The starting design was a 63-residue minibinder set against a DUF2441 domain-containing protein from an unclassified Pseudomonas.

Target: MTKYFHIAPNMLGEGTVVLPGNFGRNLKAYSVGPRGPEGHFLNLARELIFESVRNQYHPEKVSRFEACFLFESYEDVRRFGHYIYTSGVIYEASIVNQDAKIHRGDFSMFQDHTLQQQISFIELHEGQAKDYWANPPQVRIGANGAWGVAAEILTDSPIRLERQIGFVNDPVL

Starting design: HFFSKEKLDRILKLMMKAIKIFEKLRFNGDDPDDDPIDDEEYEELFEEAEKLFAEILKLIKSR

A model of the two together, with the target as the first chain:
Amino acid sequence: MTKYFHIAPNMLGEGTVVLPGNFGRNLKAYSVGPRGPEGHFLNLARELIFESVRNQYHPEKVSRFEACFLFESYEDVRRFGHYIYTSGVIYEASIVNQDAKIHRGDFSMFQDHTLQQQISFIELHEGQAKDYWANPPQVRIGANGAWGVAAEILTDSPIRLERQIGFVNDPVL
Amino acid sequence: HFFSKEKLDRILKLMMKAIKIFEKLRFNGDDPDDDPIDDEEYEELFEEAEKLFAEILKLIKSR
Repeated sequence: MTKYFHIAPNMLGEGTVVLPGNFGRNLKAYSVGPRGPEGHFLNLARELIFESVRNQYHPEKVSRFEACFLFESYEDVRRFGHYIYTSGVIYEASIVNQDAKIHRGDFSMFQDHTLQQQISFIELHEGQAKDYWANPPQVRIGANGAWGVAAEILTDSPIRLERQIGFVNDPVL
Repeated sequence: HFFSKEKLDRILKLMMKAIKIFEKLRFNGDDPDDDPIDDEEYEELFEEAEKLFAEILKLIKSR
């Protein structure tokens, strides 16, 4: 059984089955009073651009709005989990449906969404989206050092939370 | 598909307009040769961006 890792926003309990599409459901319930230009709006814009590229060029792949999200290792969760939920609960998880779709995406594509003067936001993120859907994760250099490979797993299957193993905000050893 | 192609195109068109407003607000005063945006224009741009964002959310939530 392939072992993955899932970050939940709260304690869901071991043995819980998480249905795909929570991000899409949260989007439908979204309520906003934004005043920051780079805040939730730019994150939303980037996600919509990624979905547009998927819909046009990779319609067979699982949409981020209809997926469960996983990491391949505990180390990846400790490096990147705070981008998902800063007080998240870490579970070992398994994919329930053996024939489910899986997309191994480069999570580093979601770390920089600031406005830039020399390149359009849409053009930049369309390029990143094309790479994200077409190519496997690659070794990247982040602003504060090497990121290495930052893979995320999207699946259209339910996932089972096998074991609670910690919290995103656990102290670094 | 989570969005129809037609709905997603409408959302992205509105999003492009909103992003251009945010770029103008974000880079206000960055070029010393440009006139800065005054307080009245700044608030008008924010109001327009909020209106666009409300329309985008309405489309996201519609069937």

All structures and outcomes here were predicted by computation, and no binding was measured.

The binder lay on the target with two helices. Its N-terminal Phe2 and Phe3 rested near target Phe65. Its first helix ran a hydrophobic face along target Phe41, Leu48 and Phe121, ending with Phe27 beside target Leu115. Its second helix stretched from target Arg35, which paired with binder Glu43 and Glu50, to target Lys28 and Tyr30. Each round edited the template, the best design so far.

## Round 1: Glu50Gln

Glu50Gln, in the binder's second helix, underperformed in silico. The glutamate had formed a salt bridge with target Arg35, whereas glutamine lay against target Pro37, and binder Phe46 also lost touch with the arginine. Removing the charge probably loosened the hold on this target loop.

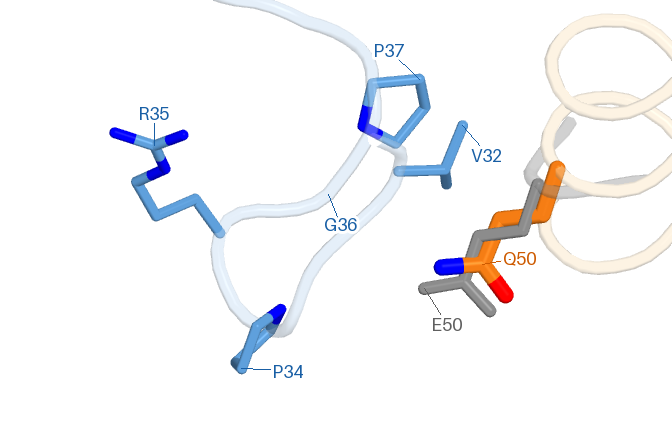
Glu50Gln, with the old side chain gray, the new one orange, and target residues including Arg35 and Pro37 blue. Throughout, dashed lines are the polar contacts of just the one model drawn; the text follows the consensus of the predictions, so the two can differ.

## Round 2: Phe53Lys

Phe53Lys, also in the second helix, was favored by the calculation and entered the template. Phenylalanine had nestled among target Val32, Pro34, Phe41 and Leu44. Lysine kept the Phe41 contact and hydrogen-bonded to the backbone of target Pro34 and Gly36. Its long stem and terminal amine seemed well suited to a spot where hydrophobic surface bordered loop carbonyls.

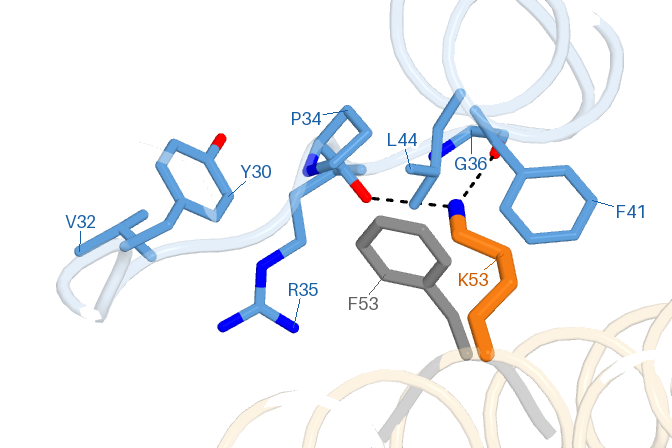
Phe53Lys with target Pro34, Gly36, Phe41 and their neighbors.

## Round 3: Lys5Leu

The calculation strongly disfavored Lys5Leu, early in the binder's first helix. Lysine had only grazed target Asn55, and leucine sat more closely against it. Elsewhere, binder Phe3 lost target Phe65 and the helix's contacts were reshuffled. The local change did not explain so large a drop.

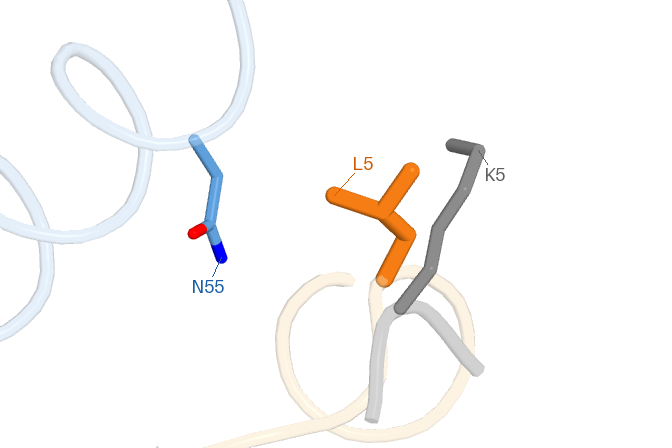
Lys5Leu beside target Asn55.

## Round 4: Phe2Ile

Phe2Ile, in the binder's N-terminal loop, underperformed badly in silico. The ring had fitted among target Gly24, Lys28, Phe65 and Glu66, but the variant could not be placed reliably. A smaller, branched side chain may have been unable to fill that space.

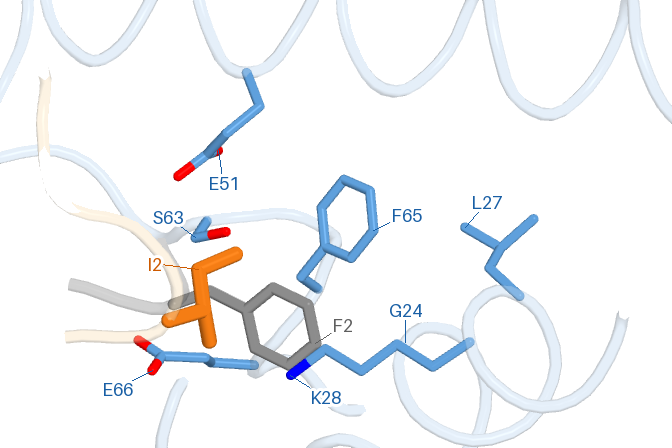
Phe2Ile with target residues including Gly24, Lys28, Phe65 and Glu66.

## Round 5: Lys5Arg

Lys5Arg was heavily disfavored by the calculation, and its position on the target was uncertain. Arginine preserved the positive charge, so charge alone could not account for the preference for lysine. The lysine's faint contact with target Asn55 offered no explanation either.

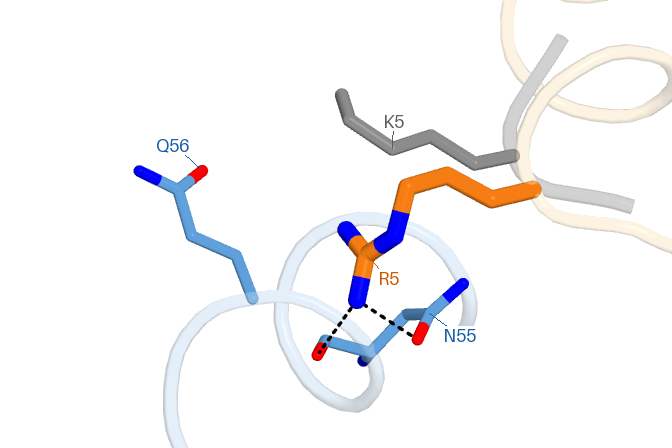
Lys5Arg near target Asn55 and Gln56.

## Round 6: Leu8Lys

With Leu8Lys, in the first helix, the design underperformed in silico by a wide margin. Leucine had lain against target Glu51, Ser52 and Asn55. Lysine touched target Leu48 and made a salt bridge with Glu51, but the binder shifted: its Phe2 left target Phe65 and Glu66, and its Phe3 left Leu48. The ion pair apparently could not repay the disturbed aromatic packing.

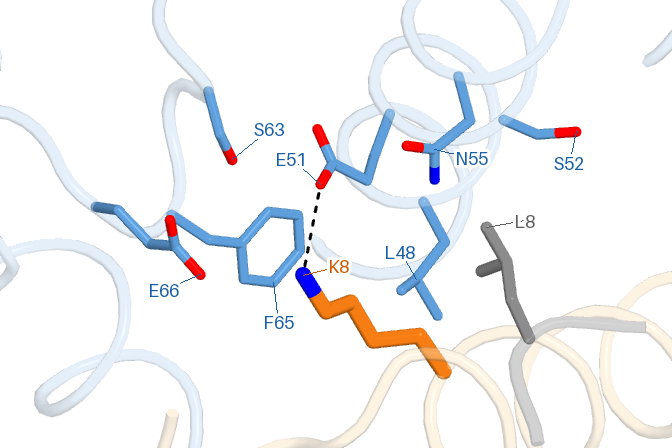
Leu8Lys with target residues including Leu48, Glu51, Ser52 and Asn55.

## Round 7: Asp31Val

Asp31Val, in the loop between the binder's helices, was disfavored by the calculation. Aspartate had brushed target Gln117, and valine made no lasting contact with the target. Valine may have suited an exposed loop less well, though the contacts did not settle the cause.

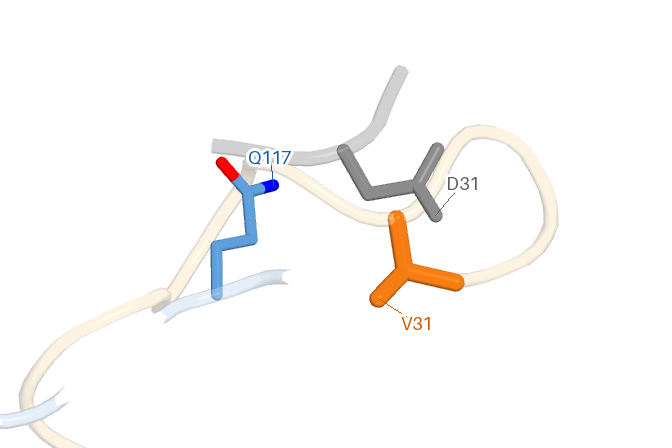
Asp31Val near target Gln117.

## Round 8: Phe27Tyr

At the end of the first helix, Phe27Tyr underperformed in silico. Phenylalanine had covered target Leu115, Gln116 and Gln117, of which tyrosine retained only Gln117. The added hydroxyl may have drawn the ring away from the hydrophobic leucine.

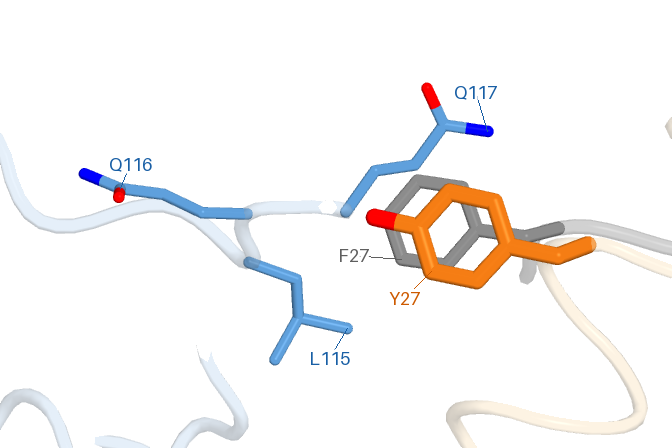
Phe27Tyr with target Leu115, Gln116 and Gln117.

## Round 9: Glu23Leu

The calculation disfavored Glu23Leu, a turn earlier on the same helix. Glutamate had both leaned on target Leu115 and hydrogen-bonded to the backbone of target Phe121. Leucine kept the Leu115 contact but had no side-chain acceptor, and the missing hydrogen bond was a likely cost.

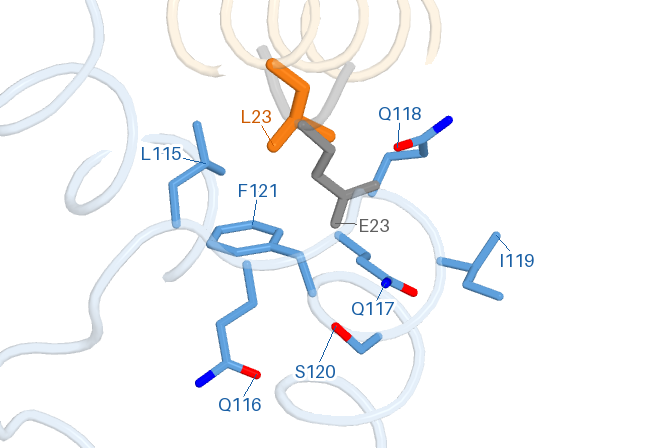
Glu23Leu beside the target stretch from Leu115 to Phe121.

## Round 10: Phe2Asn

Phe2Asn fell far below the template in silico, with no dependable placement on the target. The small polar amide offered little to replace the ring's packing around target Gly24 and Phe65. Together with the isoleucine result, this suggested a need for a large, flat hydrophobic group.

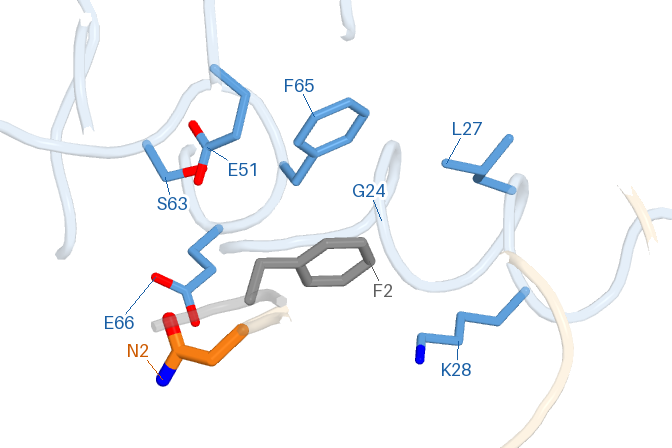
Phe2Asn, laid onto the template's pose, with target residues including Gly24, Lys28, Phe65 and Glu66.

## Round 11: Glu23Phe

Glu23Phe underperformed the template in silico. The ring reached target Gln118 and Phe121, but gave up the glutamate's contact with Leu115 and its hydrogen bond to the Phe121 backbone. Both hydrophobic replacements had lost that bond, which pointed to its value over extra nonpolar surface.

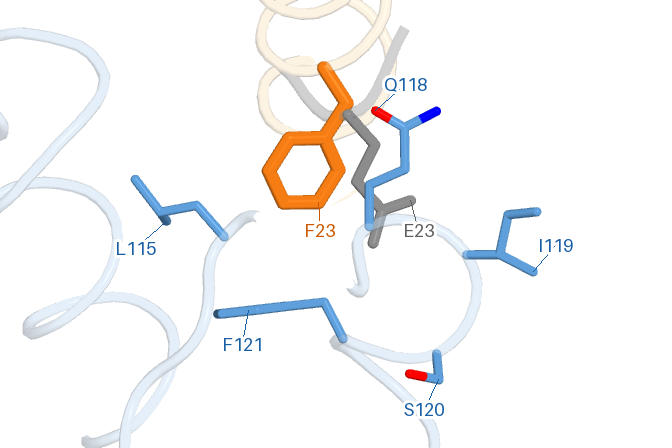
Glu23Phe with target residues including Leu115, Gln118 and Phe121.

## Round 12: Ile60Trp

Near the end of the second helix, Ile60Trp was sharply disfavored by the calculation. Isoleucine had tucked against target Leu27 and Leu44 while making a backbone hydrogen bond to target Lys28. The variant's pose was unreliable, perhaps because the indole was too bulky for that niche.

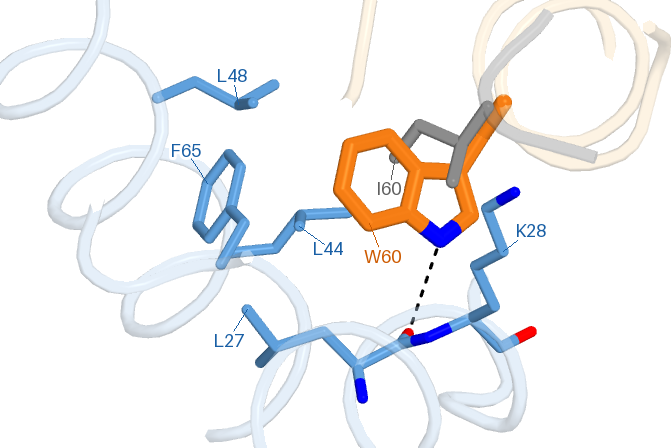
Ile60Trp with target residues including Leu27, Lys28 and Leu44.

## Round 13: Ile56Val

Ile56Val, in the second helix, outperformed the template in silico and was carried forward alongside Lys53. Isoleucine had pressed against target Phe41, whereas valine only skimmed target Leu44 and Leu48. Meanwhile binder Ile19 gained contact with target Ala45, Phe22 with target Gly36, and Phe46 with target Arg35, although binder Leu8 lost target Ser52. Trimming the side chain may have let both helices settle more snugly.

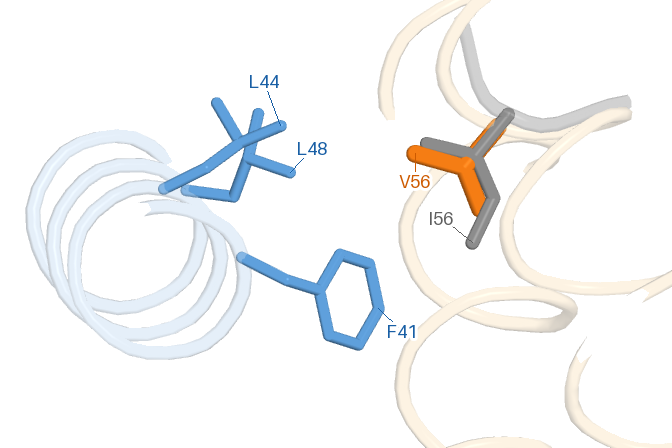
Ile56Val with target Phe41, Leu44 and Leu48.

## Round 14: Phe22Tyr

Phe22Tyr, in the first helix, was neutral in the calculation and was not kept. Both rings rested against target Gly36, Pro37 and Phe41. The hydroxyl seemed to be accommodated without adding anything useful.

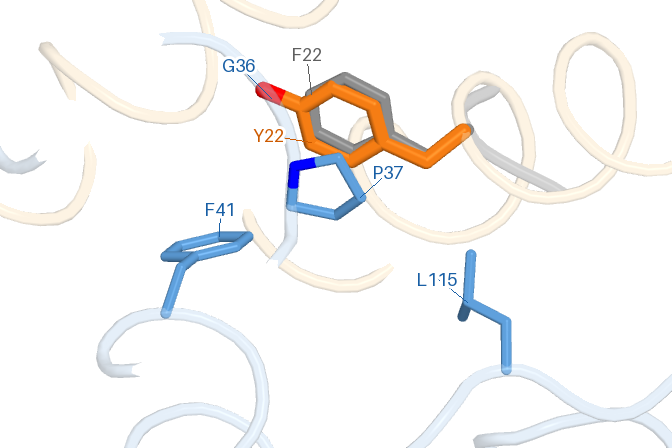
Phe22Tyr with target Gly36, Pro37, Phe41 and Leu115.

## Round 15: Glu50Asp

Glu50Asp was disfavored by the calculation. In this template, glutamate lay along target Arg35 and hydrogen-bonded to the backbone of target Gly36. The shorter aspartate lost that bond and hardly reached the arginine. Since glutamine had also underperformed on the starting design, the position appeared to need both charge and length.

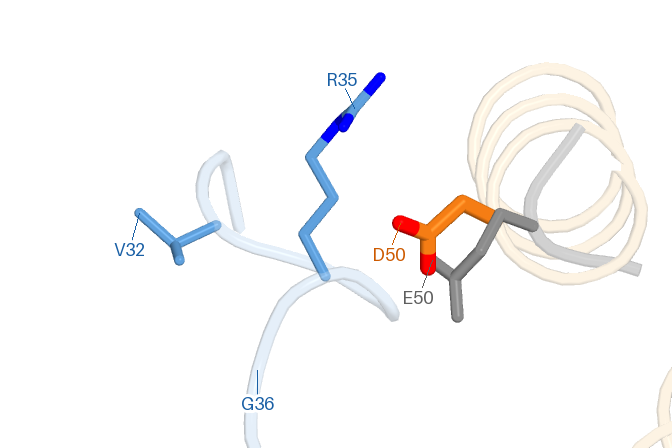
Glu50Asp with target Val32, Arg35 and Gly36.

## Round 16: Phe46Leu

Phe46Leu, in the second helix, performed on a par with the template in silico and was not adopted. Phenylalanine had touched target Arg35 and Gly36. Leucine kept only Arg35, while binder Glu43 gained a salt bridge to that arginine. An aromatic ring seemed dispensable here.

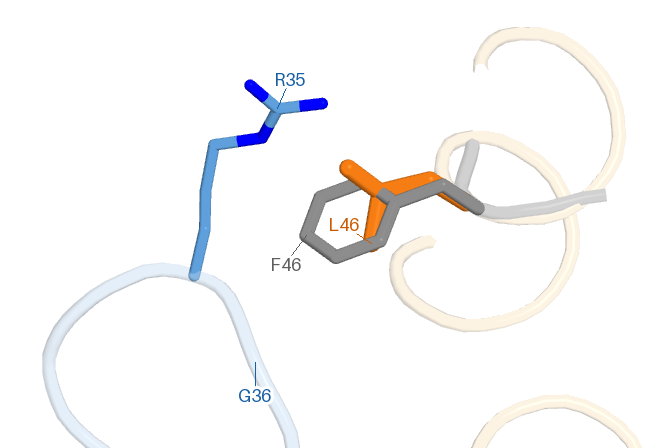
Phe46Leu with target Arg35 and Gly36.

## The final design

The best design carried Phe53Lys and Ile56Val. It far outperformed the start in silico, and its interface was predicted with confidence.

Final design: HFFSKEKLDRILKLMMKAIKIFEKLRFNGDDPDDDPIDDEEYEELFEEAEKLKAEVLKLIKSR

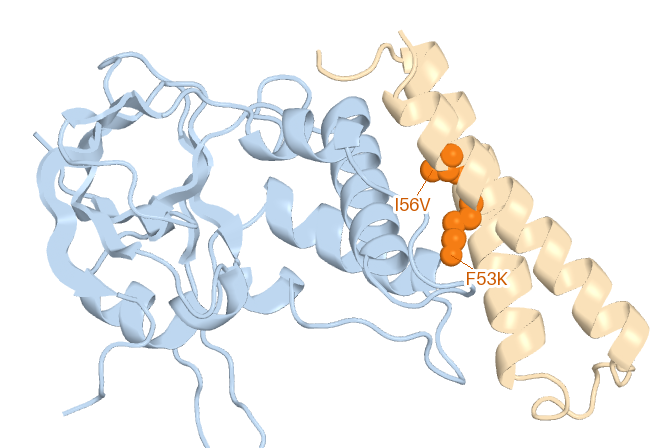
The final complex, with the target pale blue, the binder pale orange, and the changed side chains Lys53 and Val56 as orange spheres.

The predictions favored a hydrophobic binder face over target Phe41, Ala45, Leu48, Ile49, Phe121 and Ile122, supplied by Ile11, Leu12, Met15, Met16, Ala18 and Ile19, though these were never edited. Around it they favored phenylalanine at binder position 2 against target Phe65, and at 27 against target Leu115. Aliphatic side chains of modest size suited binder positions 8, 56 and 60, with valine preferred to isoleucine at 56. Binder position 22 accepted phenylalanine or tyrosine, and 46 phenylalanine or leucine.

At the edges, the predictions favored long polar side chains able to reach the target's backbone: binder Lys53 to Pro34 and Gly36, Glu50 to Gly36 beside Arg35, and Glu23 to Phe121. They also preferred the binder's original Lys5 and Asp31, for unclear reasons. They weighed against replacing the ring at binder position 2, placing lysine at 8, making 23 hydrophobic, adding a hydroxyl at 27, shortening or neutralizing 50, and crowding 60 with tryptophan.